How can a protein hold on to a surface that is part grease and part charge? This site on a Crp/Fnr family transcriptional regulator from Streptosporangiales posed that problem for a nanobody. Alanines, prolines and a tryptophan lay among arginines and an aspartate, so covering the nonpolar groups meant working beside others that prefer water.

The target sequence: MTYTLADLPMLGGLGEERLRGLAARARRRRYAAGQVLCTEGDPADDLIVLLDGRVKAARVSAEGREVVLAVEGAPVAFDKTALLVDGAHRATRTALTAVEVVYLPRAAVLELVGAEPSVAARLLRTLAATVRDLDERLLDASVRDVPSRVAAWLVRRGTASWSTISGPRRYRVPLDGGQAGLGAEIGATRVSVNRALRAFERRGLIEIGTGEVIVLDGPSLAHAAAHGTPRAATRPAHQPAGRRVGSP

The starting nanobody: QVQLQESGGGLVQPGGSLRLSCAASGDISDIVEVGWYRQAPGHQRELVAVKIIIGVIKYTESVKGRFTISRDNARKMVYLQMNSLKPEDTAVYYCNALKPRGRDSRPEEYDYWGQGTQVTVSS

Predicted starting complex, target first:
């Protein structure tokens, strides 16, 4: 499905004249899968609006390894924080599919934010939701074992894909970057991810397929995600596996 | 083991708001998902909203931005705030709660439903 600027959440309340004025200042571009849309560290002179397709957001660690921060699908805009503080792109964004984007000049976006309280309010809500998501991901990385983090990833990714046919009990989860990609997102090796998936499969919670995981028991997987064992770095003198840190 | 009772339904004009409540009783300690479903006459029951214990929330497309699900564990309550109601929202709304399914569990041991509350949106 191809989206328009009106579909972007921060612009959802704008009248047609304002949208046309903004669109008149926009530059449209298409990218093939594998092409880089923006590079970490480059000036964020434009808001990049993804109207079709999916992109990977990644940074390079001090050791030179790619760390995937997110997979983003249309409609979405980036890099909102860098644009607002006159900064640099915080991640390199690479097309995972063919994509269509629109570049909005920073000045045009800031003028709009200043002139339209509804846009400012929607942008603030979007940023607040992003901060909340990052806090949850940080907590997961700090306190949960690999199986629990895999379970949480599957539940979160699966609910984004739910349709009339799939629901909270049984659903499909695409593995666009394979088990290695999953591991990169949660800070785990491919081997440890595979071990967790096989353990869930032995329990009858999932079925491992080609390029996907089929969740057979969503509620039990959600339980595993919520009630996992703390990471070894927080190891007490004596604490059995299975103790959880978070709340239900 | 868990019983659910909905309340807060009624008649409302288009554009109006209602707040549905679902009171849970019994052993709710391992409820991992709560949700609201609705059924209009002549239609199958459909998902409206679900909230999963790890903070994931999903809404059916037709209610996004208008409805909000929430859960209060201390009060054993699940809520559905419904704003900007439309005639097509008219239905019986059911509260649902899910526990992890055990190997030998029967549906009534992990999949709980209320009796429903009618919401009618008409001018």
């Amino acid at each position: 499905m191809t989206y328009t600027l009106a579909d972007l959440p921060m612009l959802g309340g704008l009248g047609e004249e304002r949208l046309r004025g903004l669109a008149a200042r926009a530059r449209r571009r298409r990218y093939a899968a594998g092409q880089v849309l923006c590079t970490e560290g480059d000036p964020a002179d434009d808001l990049i609006v993804l109207l079709d397709g999916r992109v990977k957001a990644a940074r390079v660690s001090a050791e030179g390894r790619e760390v995937v921060l997110a997979v983003e699908g249309a409609p979405v805009a980036f890099d909102k924080t860098a644009l607002l503080v006159d900064g640099a792109h915080r991640a390199t964004r690479t097309a995972l599919t063919a994509v269509e984007v629109v570049y909005l000049p920073r000045a045009a976006v800031l003028e709009l934010v200043g002139a339209e309280p509804s846009v400012a309010a929607r942008l603030l809500r979007t940023l607040a939701a992003t901060v909340r998501d990052l806090d949850e991901r940080l907590l997961d990385a700090s306190v949960r074992d690999v199986p629990s983090r895999v379970a949480a990833w599957l539940v979160r990714r699966g609910t984004a894909s739910w349709s009339t046919i799939s629901g909270p009990r049984r659903y499909r989860v695409p593995l666009d970057g394979g088990q290695a990609g999953l591991g990169a997102e949660i800070g785990a090796t491919r081997v440890s991810v595979n071990r967790a998936l096989r353990a869930f499969e032995r329990r009858g919670l999932i079925e491992i397929g080609t390029g996907e995981v089929i969740v057979l028991d969503g509620p039990s997987l959600a339980h595993a995600a919520a009630h996992g064992t703390p990471r070894a770095a927080t190891r007490p003198a004596h604490q059995p596996a299975g103790r959880r840190v978070g709340s239900p | 083991q868990v019983q659910l009772q909905e309340s807060g339904g009624g008649l409302v004009q288009p554009g109006g708001s209602l707040r549905l409540s679902c009171a849970a009783s019994g052993d709710i300690s391992d409820i991992v998902e709560v949700g609201w479903y609705r059924q209009a006459p002549g239609h199958q029951r459909e998902l409206v909203a679900v909230k999963i214990i790890i903070g994931v929330i999903k809404y059916t497309e037709s209610v996004k931005g208008r409805f909000t699900i929430s859960r209060d564990n201390a009060r054993k309550m699940v809520y559905l705030q419904m704003n900007s109601l439309k005639p097509e929202d008219t239905a019986v709304y059911y509260c649902n709660a899910l526990k992890p399914r055990g190997r030998d569990s029967r549906p009534e041991e992990y999949d709980y439903w209320g009796q429903g509350t009618q919401v009618t949106v008409s001018s």

Numbering is sequential along each chain, with no antibody scheme. At the start, the binder's CDR2 loop lay against target residues including V155, W162 and A226. CDR1 met target P219 and H223, while CDR3 formed salt bridges with target R169 and D217.

Each mutant was built from, and compared with, the best design so far, called the template. All structures and binding effects here came from computation, not experiment.

I54L with K58R, both in CDR2, had a negative predicted effect. Leucine kept most of the isoleucine's contacts but no longer rested against target R156. Arginine hydrogen-bonded to target R156 and T159, yet gave up the lysine's contact with W162. Leaving that aromatic surface may have cost more than the polar contacts repaid.

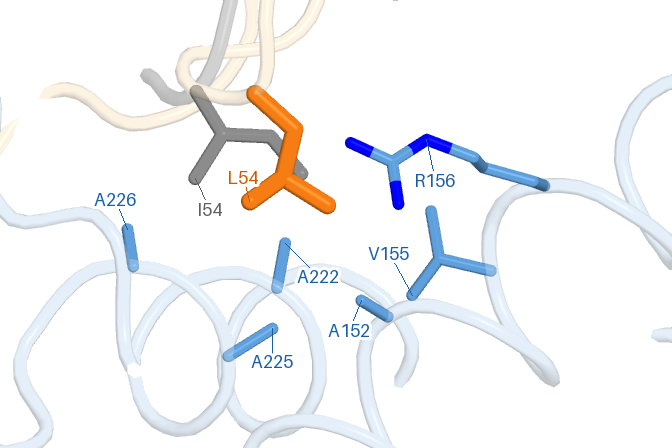
I54L near target V155, R156 and A226, with the old side chain gray, the new one orange and the target blue. Throughout, dashed lines are the polar contacts of just the one model drawn; the discussion ignores those that don't recur across predictions.

For I54V with I57T, the predicted effect was also negative. The shorter valine lost side-chain contact with target A152 and R156, although its backbone hydrogen-bonded to the latter. Binder position 57 had no lasting contact either way, making the reduced reach at 54 the likelier cause.

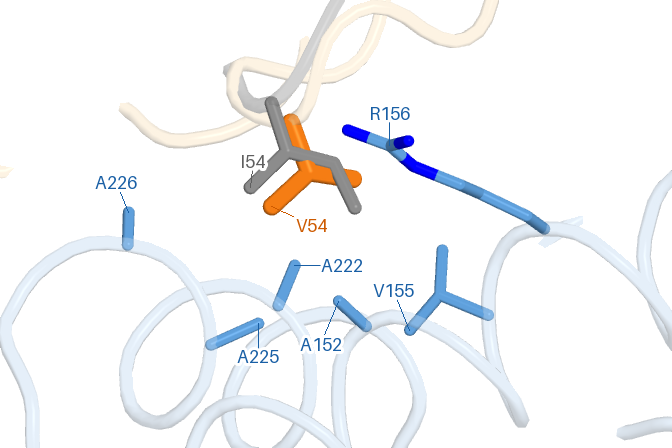
I54V beside target A152, V155 and R156.

K99V, in CDR3, was about neutral in the prediction. Lysine had only grazed target P219, and valine found no stable partner. The binder shifted, trading some contacts for others, and the substitution was not kept.

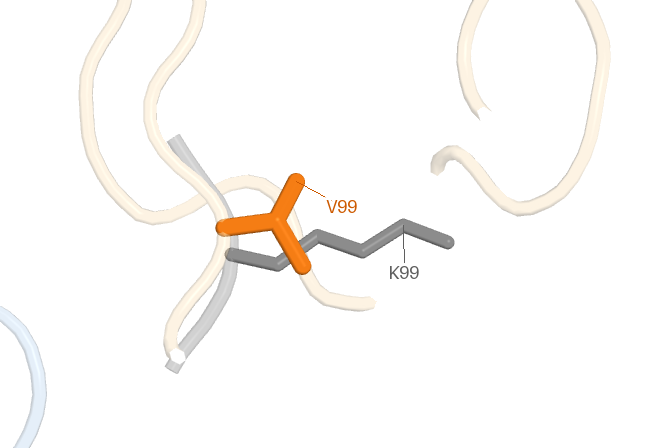
K99V, with no target residue near enough to draw.

Pairing V32D in CDR1 with P100L in CDR3 had a strongly negative predicted effect. V32 had lain against target P219 and H223, and P100 against S220 and H223, but the mutant could not be placed reliably. Burying a charge and removing a loop-stiffening proline were both plausible causes.

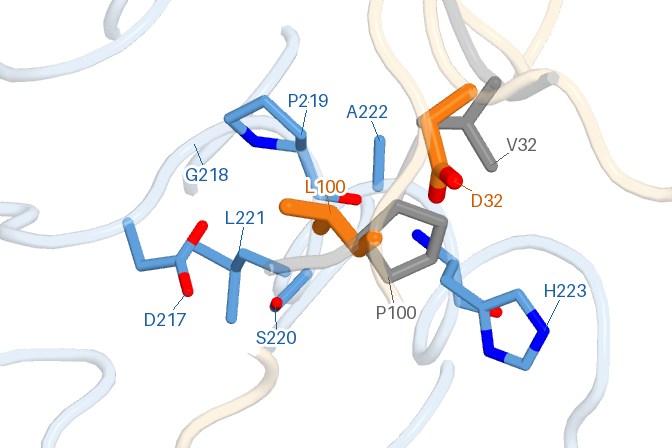
V32D and P100L on the template's pose, near target P219, S220 and H223.

I53R with Y110W likewise came out strongly negative in the prediction, leaving no dependable binding mode. In CDR2, I53 had touched target A226, whose methyl group offers nothing to a charge. Y110 in CDR3 had no persistent contact, which cast more suspicion on the arginine.

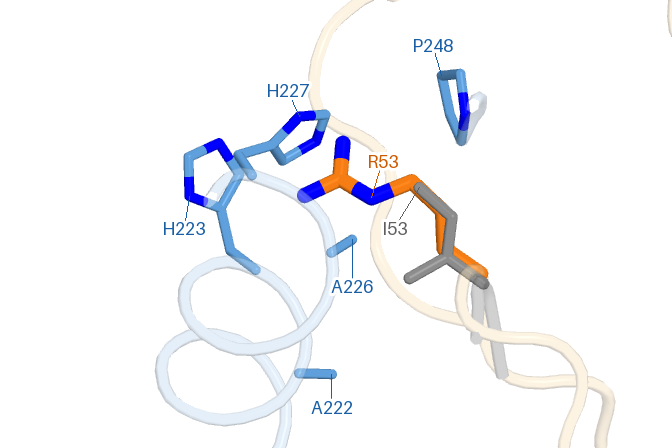
I53R on the template's pose, near target H223 and A226.

The predicted effect of L98A with K99L, in CDR3, was positive. Alanine kept the contact with target P219 while withdrawing from R169, and L99 only brushed P219, as lysine had. Binder V50 gained target P168, although I54 and V56 lost packing against R156 and T159. Less bulk at 98 may have let the surfaces settle better, but neither substitution was tested alone. Both entered the template.

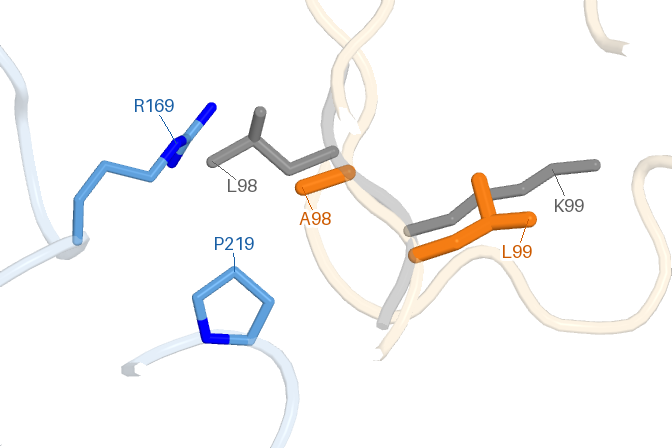
L98A and K99L beside target R169 and P219.

Farther along CDR3, P100V with R101S gave a negative predicted effect. Valine kept the proline's partners and added target P219, but serine lost both the arginine's packing on target D217 and its backbone hydrogen bond to S220. The binder moved, suggesting that the original pair helped position the loop.

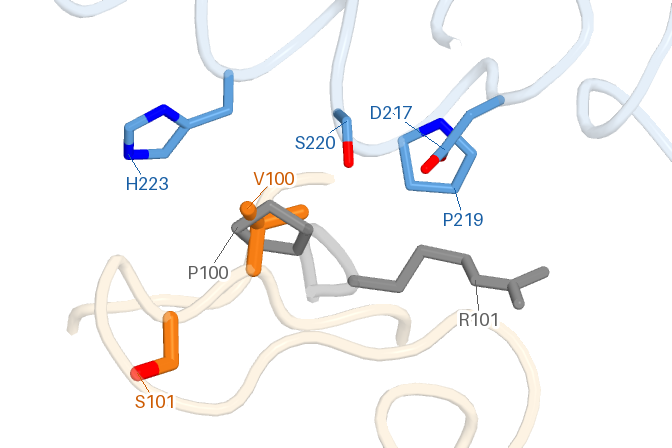
P100V and R101S near target D217, P219, S220 and H223.

On its own, I54N had a strongly negative predicted effect. Isoleucine had nestled among target A152, V155, A225 and A226, and with asparagine no convincing complex emerged. The side chains are similar in size, so polarity was the probable problem: an amide there would shed water with few hydrogen bonds in return.

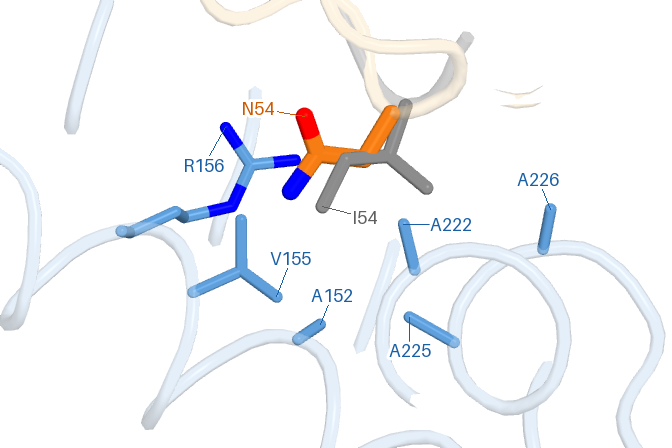
I54N on the template's pose, among target A152, V155, A225 and A226.

Combining I54E with P100W was strongly negative in the prediction too, with no reliable placement. Glutamate brought a charge to the same nonpolar patch, while tryptophan put a large ring where proline had met target S220 and H223. Either could have been enough.

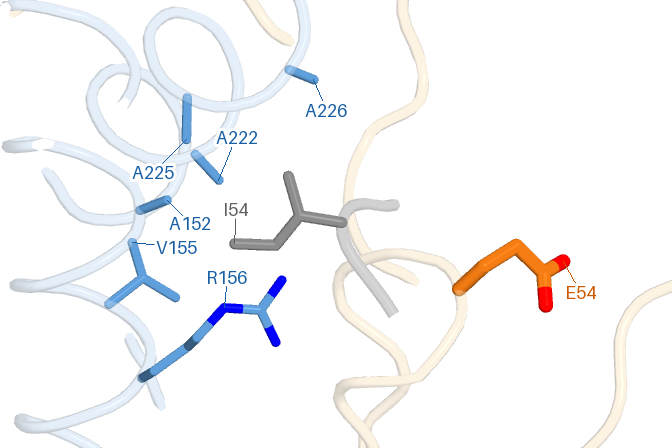
I54E on the template's pose, near target V155, R156 and A225.

In CDR2, I52V with K58W had a positive predicted effect. Valine stayed on target W162 but let go of P168. Tryptophan gave up the lysine's hydrogen bond to the target T159 backbone and spread across W162, S163 and T164. A broad ring plausibly suited this loop better than a flexible, charged chain, though the valine may have contributed. Both were carried forward.

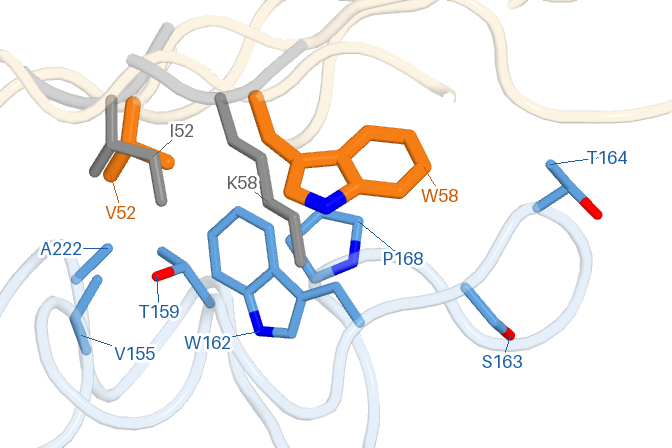
I52V and K58W near target W162, S163, T164 and P168.

With R101Y and R103E in CDR3, the predicted effect was strongly negative. Position 101 lost its backbone hydrogen bond to target S220, and the previously unengaged 103 merely skimmed target R244. The binder changed position, with V32 leaving target A222 and A98 leaving P219. Altered loop shape or charge might have been responsible.

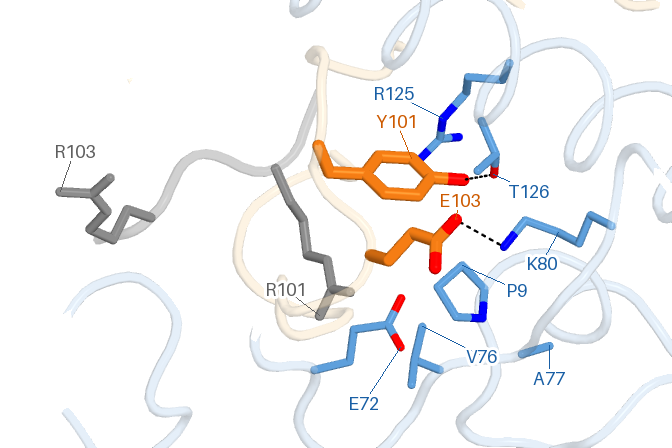
R101Y and R103E, with the old binder laid onto the new pose, near target E72, K80 and R125.

V32L with V56I produced a strongly negative predicted effect, and no trustworthy pose. V32 had fitted against target P219, A222 and H223, and V56 against R156 and W162. Each substitution added just one carbon, hinting that at least one site had little spare room.

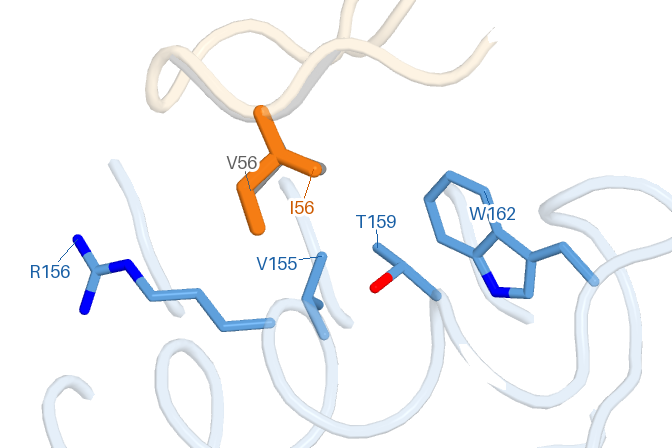
V56I on the template's pose, beside target R156, T159 and W162.

The prediction for I54L with R101N was again strongly negative. I54 had filled the alanine-rich patch and the R101 backbone had bonded to target S220, but the mutant's placement was too uncertain to reveal new contacts. Leucine at 54 had allowed a pose earlier, so asparagine may have added to the damage.

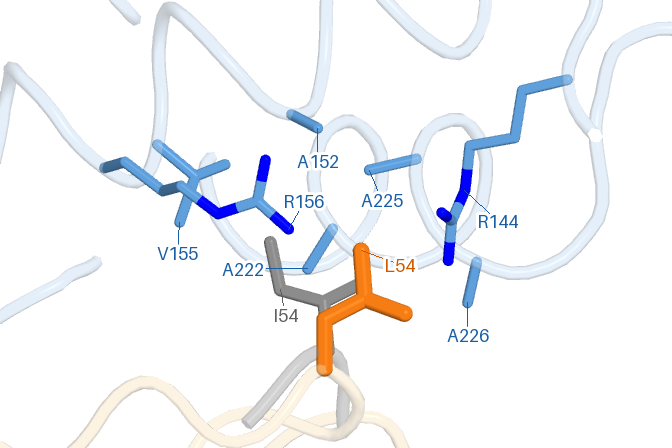
I54L on the template's pose, among target A152, V155, A225 and A226.

A lone CDR1 substitution, E33I, had a positive predicted effect. Glutamate had lain against target P168 and P219 and formed a salt bridge with R169. Isoleucine sacrificed the bridge, kept both prolines and reached A222, while binder V52 picked up target V155. Nonpolar packing between the prolines apparently outweighed the charge pair, and I33 joined the template.

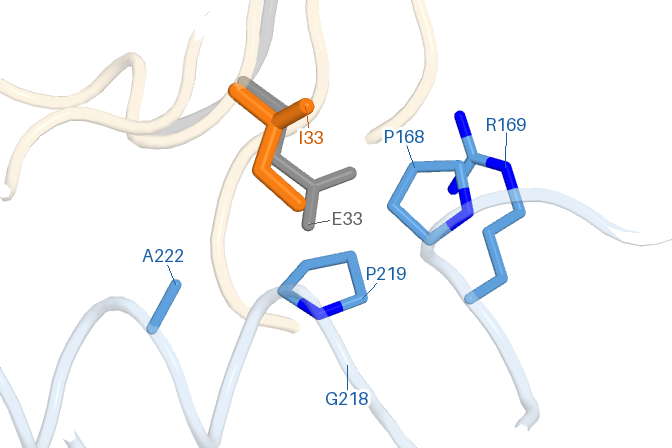
E33I among target P168, R169, P219 and A222.

Together, I54V and W58M had a strongly negative predicted effect. Valine lost target A152 and V155, while methionine held W162 but lost T159 and S163. The binder shifted, and I33 came away from target A222. Both replacements were hydrophobic, so size and shape seemed to matter as well.

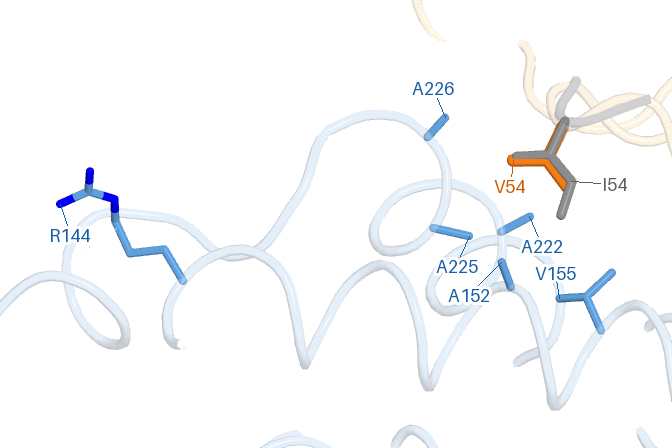
I54V near target A152, V155, A225 and A226.

For V32D with D111L, the predicted effect was strongly negative, and no credible complex formed. Aspartate again replaced the valine beside target P219, while leucine in CDR3 could not keep the D111 salt bridge to target R169. Their separate costs remained unknown.

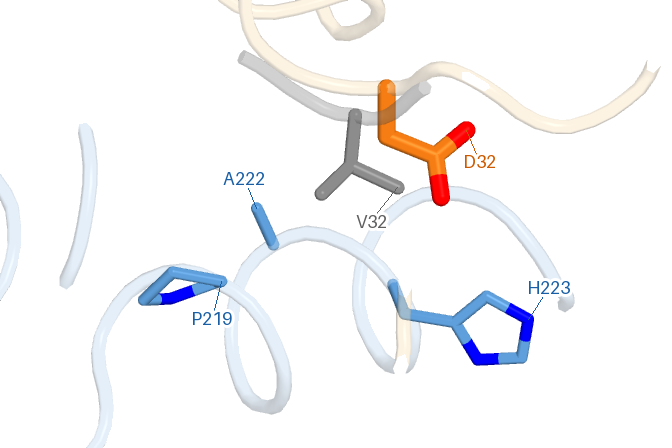
V32D on the template's pose, facing target P219, A222 and H223.

The best design carried E33I, I52V, K58W, L98A and K99L. It was predicted to be far better than the start, with a confidently modelled interface.

Its sequence: QVQLQESGGGLVQPGGSLRLSCAASGDISDIVIVGWYRQAPGHQRELVAVKVIIGVIWYTESVKGRFTISRDNARKMVYLQMNSLKPEDTAVYYCNAALPRGRDSRPEEYDYWGQGTQVTVSS

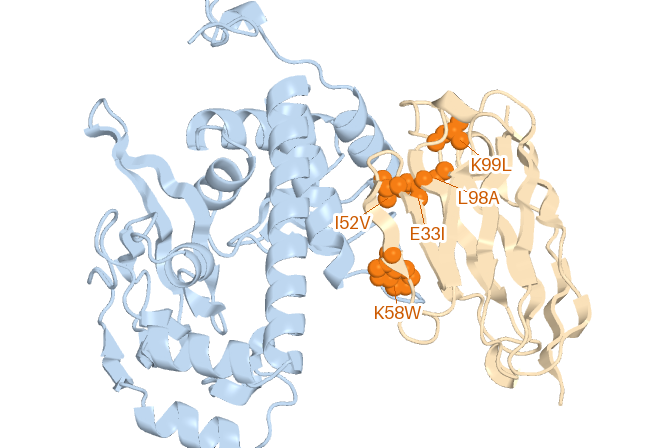
The final complex, with the target pale blue, the binder pale orange and side chains changed from the start as orange spheres.

Overall, the predictions favored a closely fitted nonpolar face with a few polar contacts. In CDR2, that meant isoleucine at 54 against target A152, V155, A225 and A226, and tryptophan at 58 with valine at 52 around target W162. In CDR1, it meant valine at 32 and isoleucine at 33 over target P219 and A222. The favored CDR3 had a small alanine at 98 alongside L99, kept P100 and R101 at target S220, and paired D111 with target R169.

The clearest thing to avoid was polarity at binder position 54, where even mutants carrying leucine or valine fell behind. On the less direct evidence of paired substitutions, the predictions also discouraged charge at 32 or 53, extra bulk at 32 and 56, a slimmer side chain at 58, and replacing P100, R101 or D111.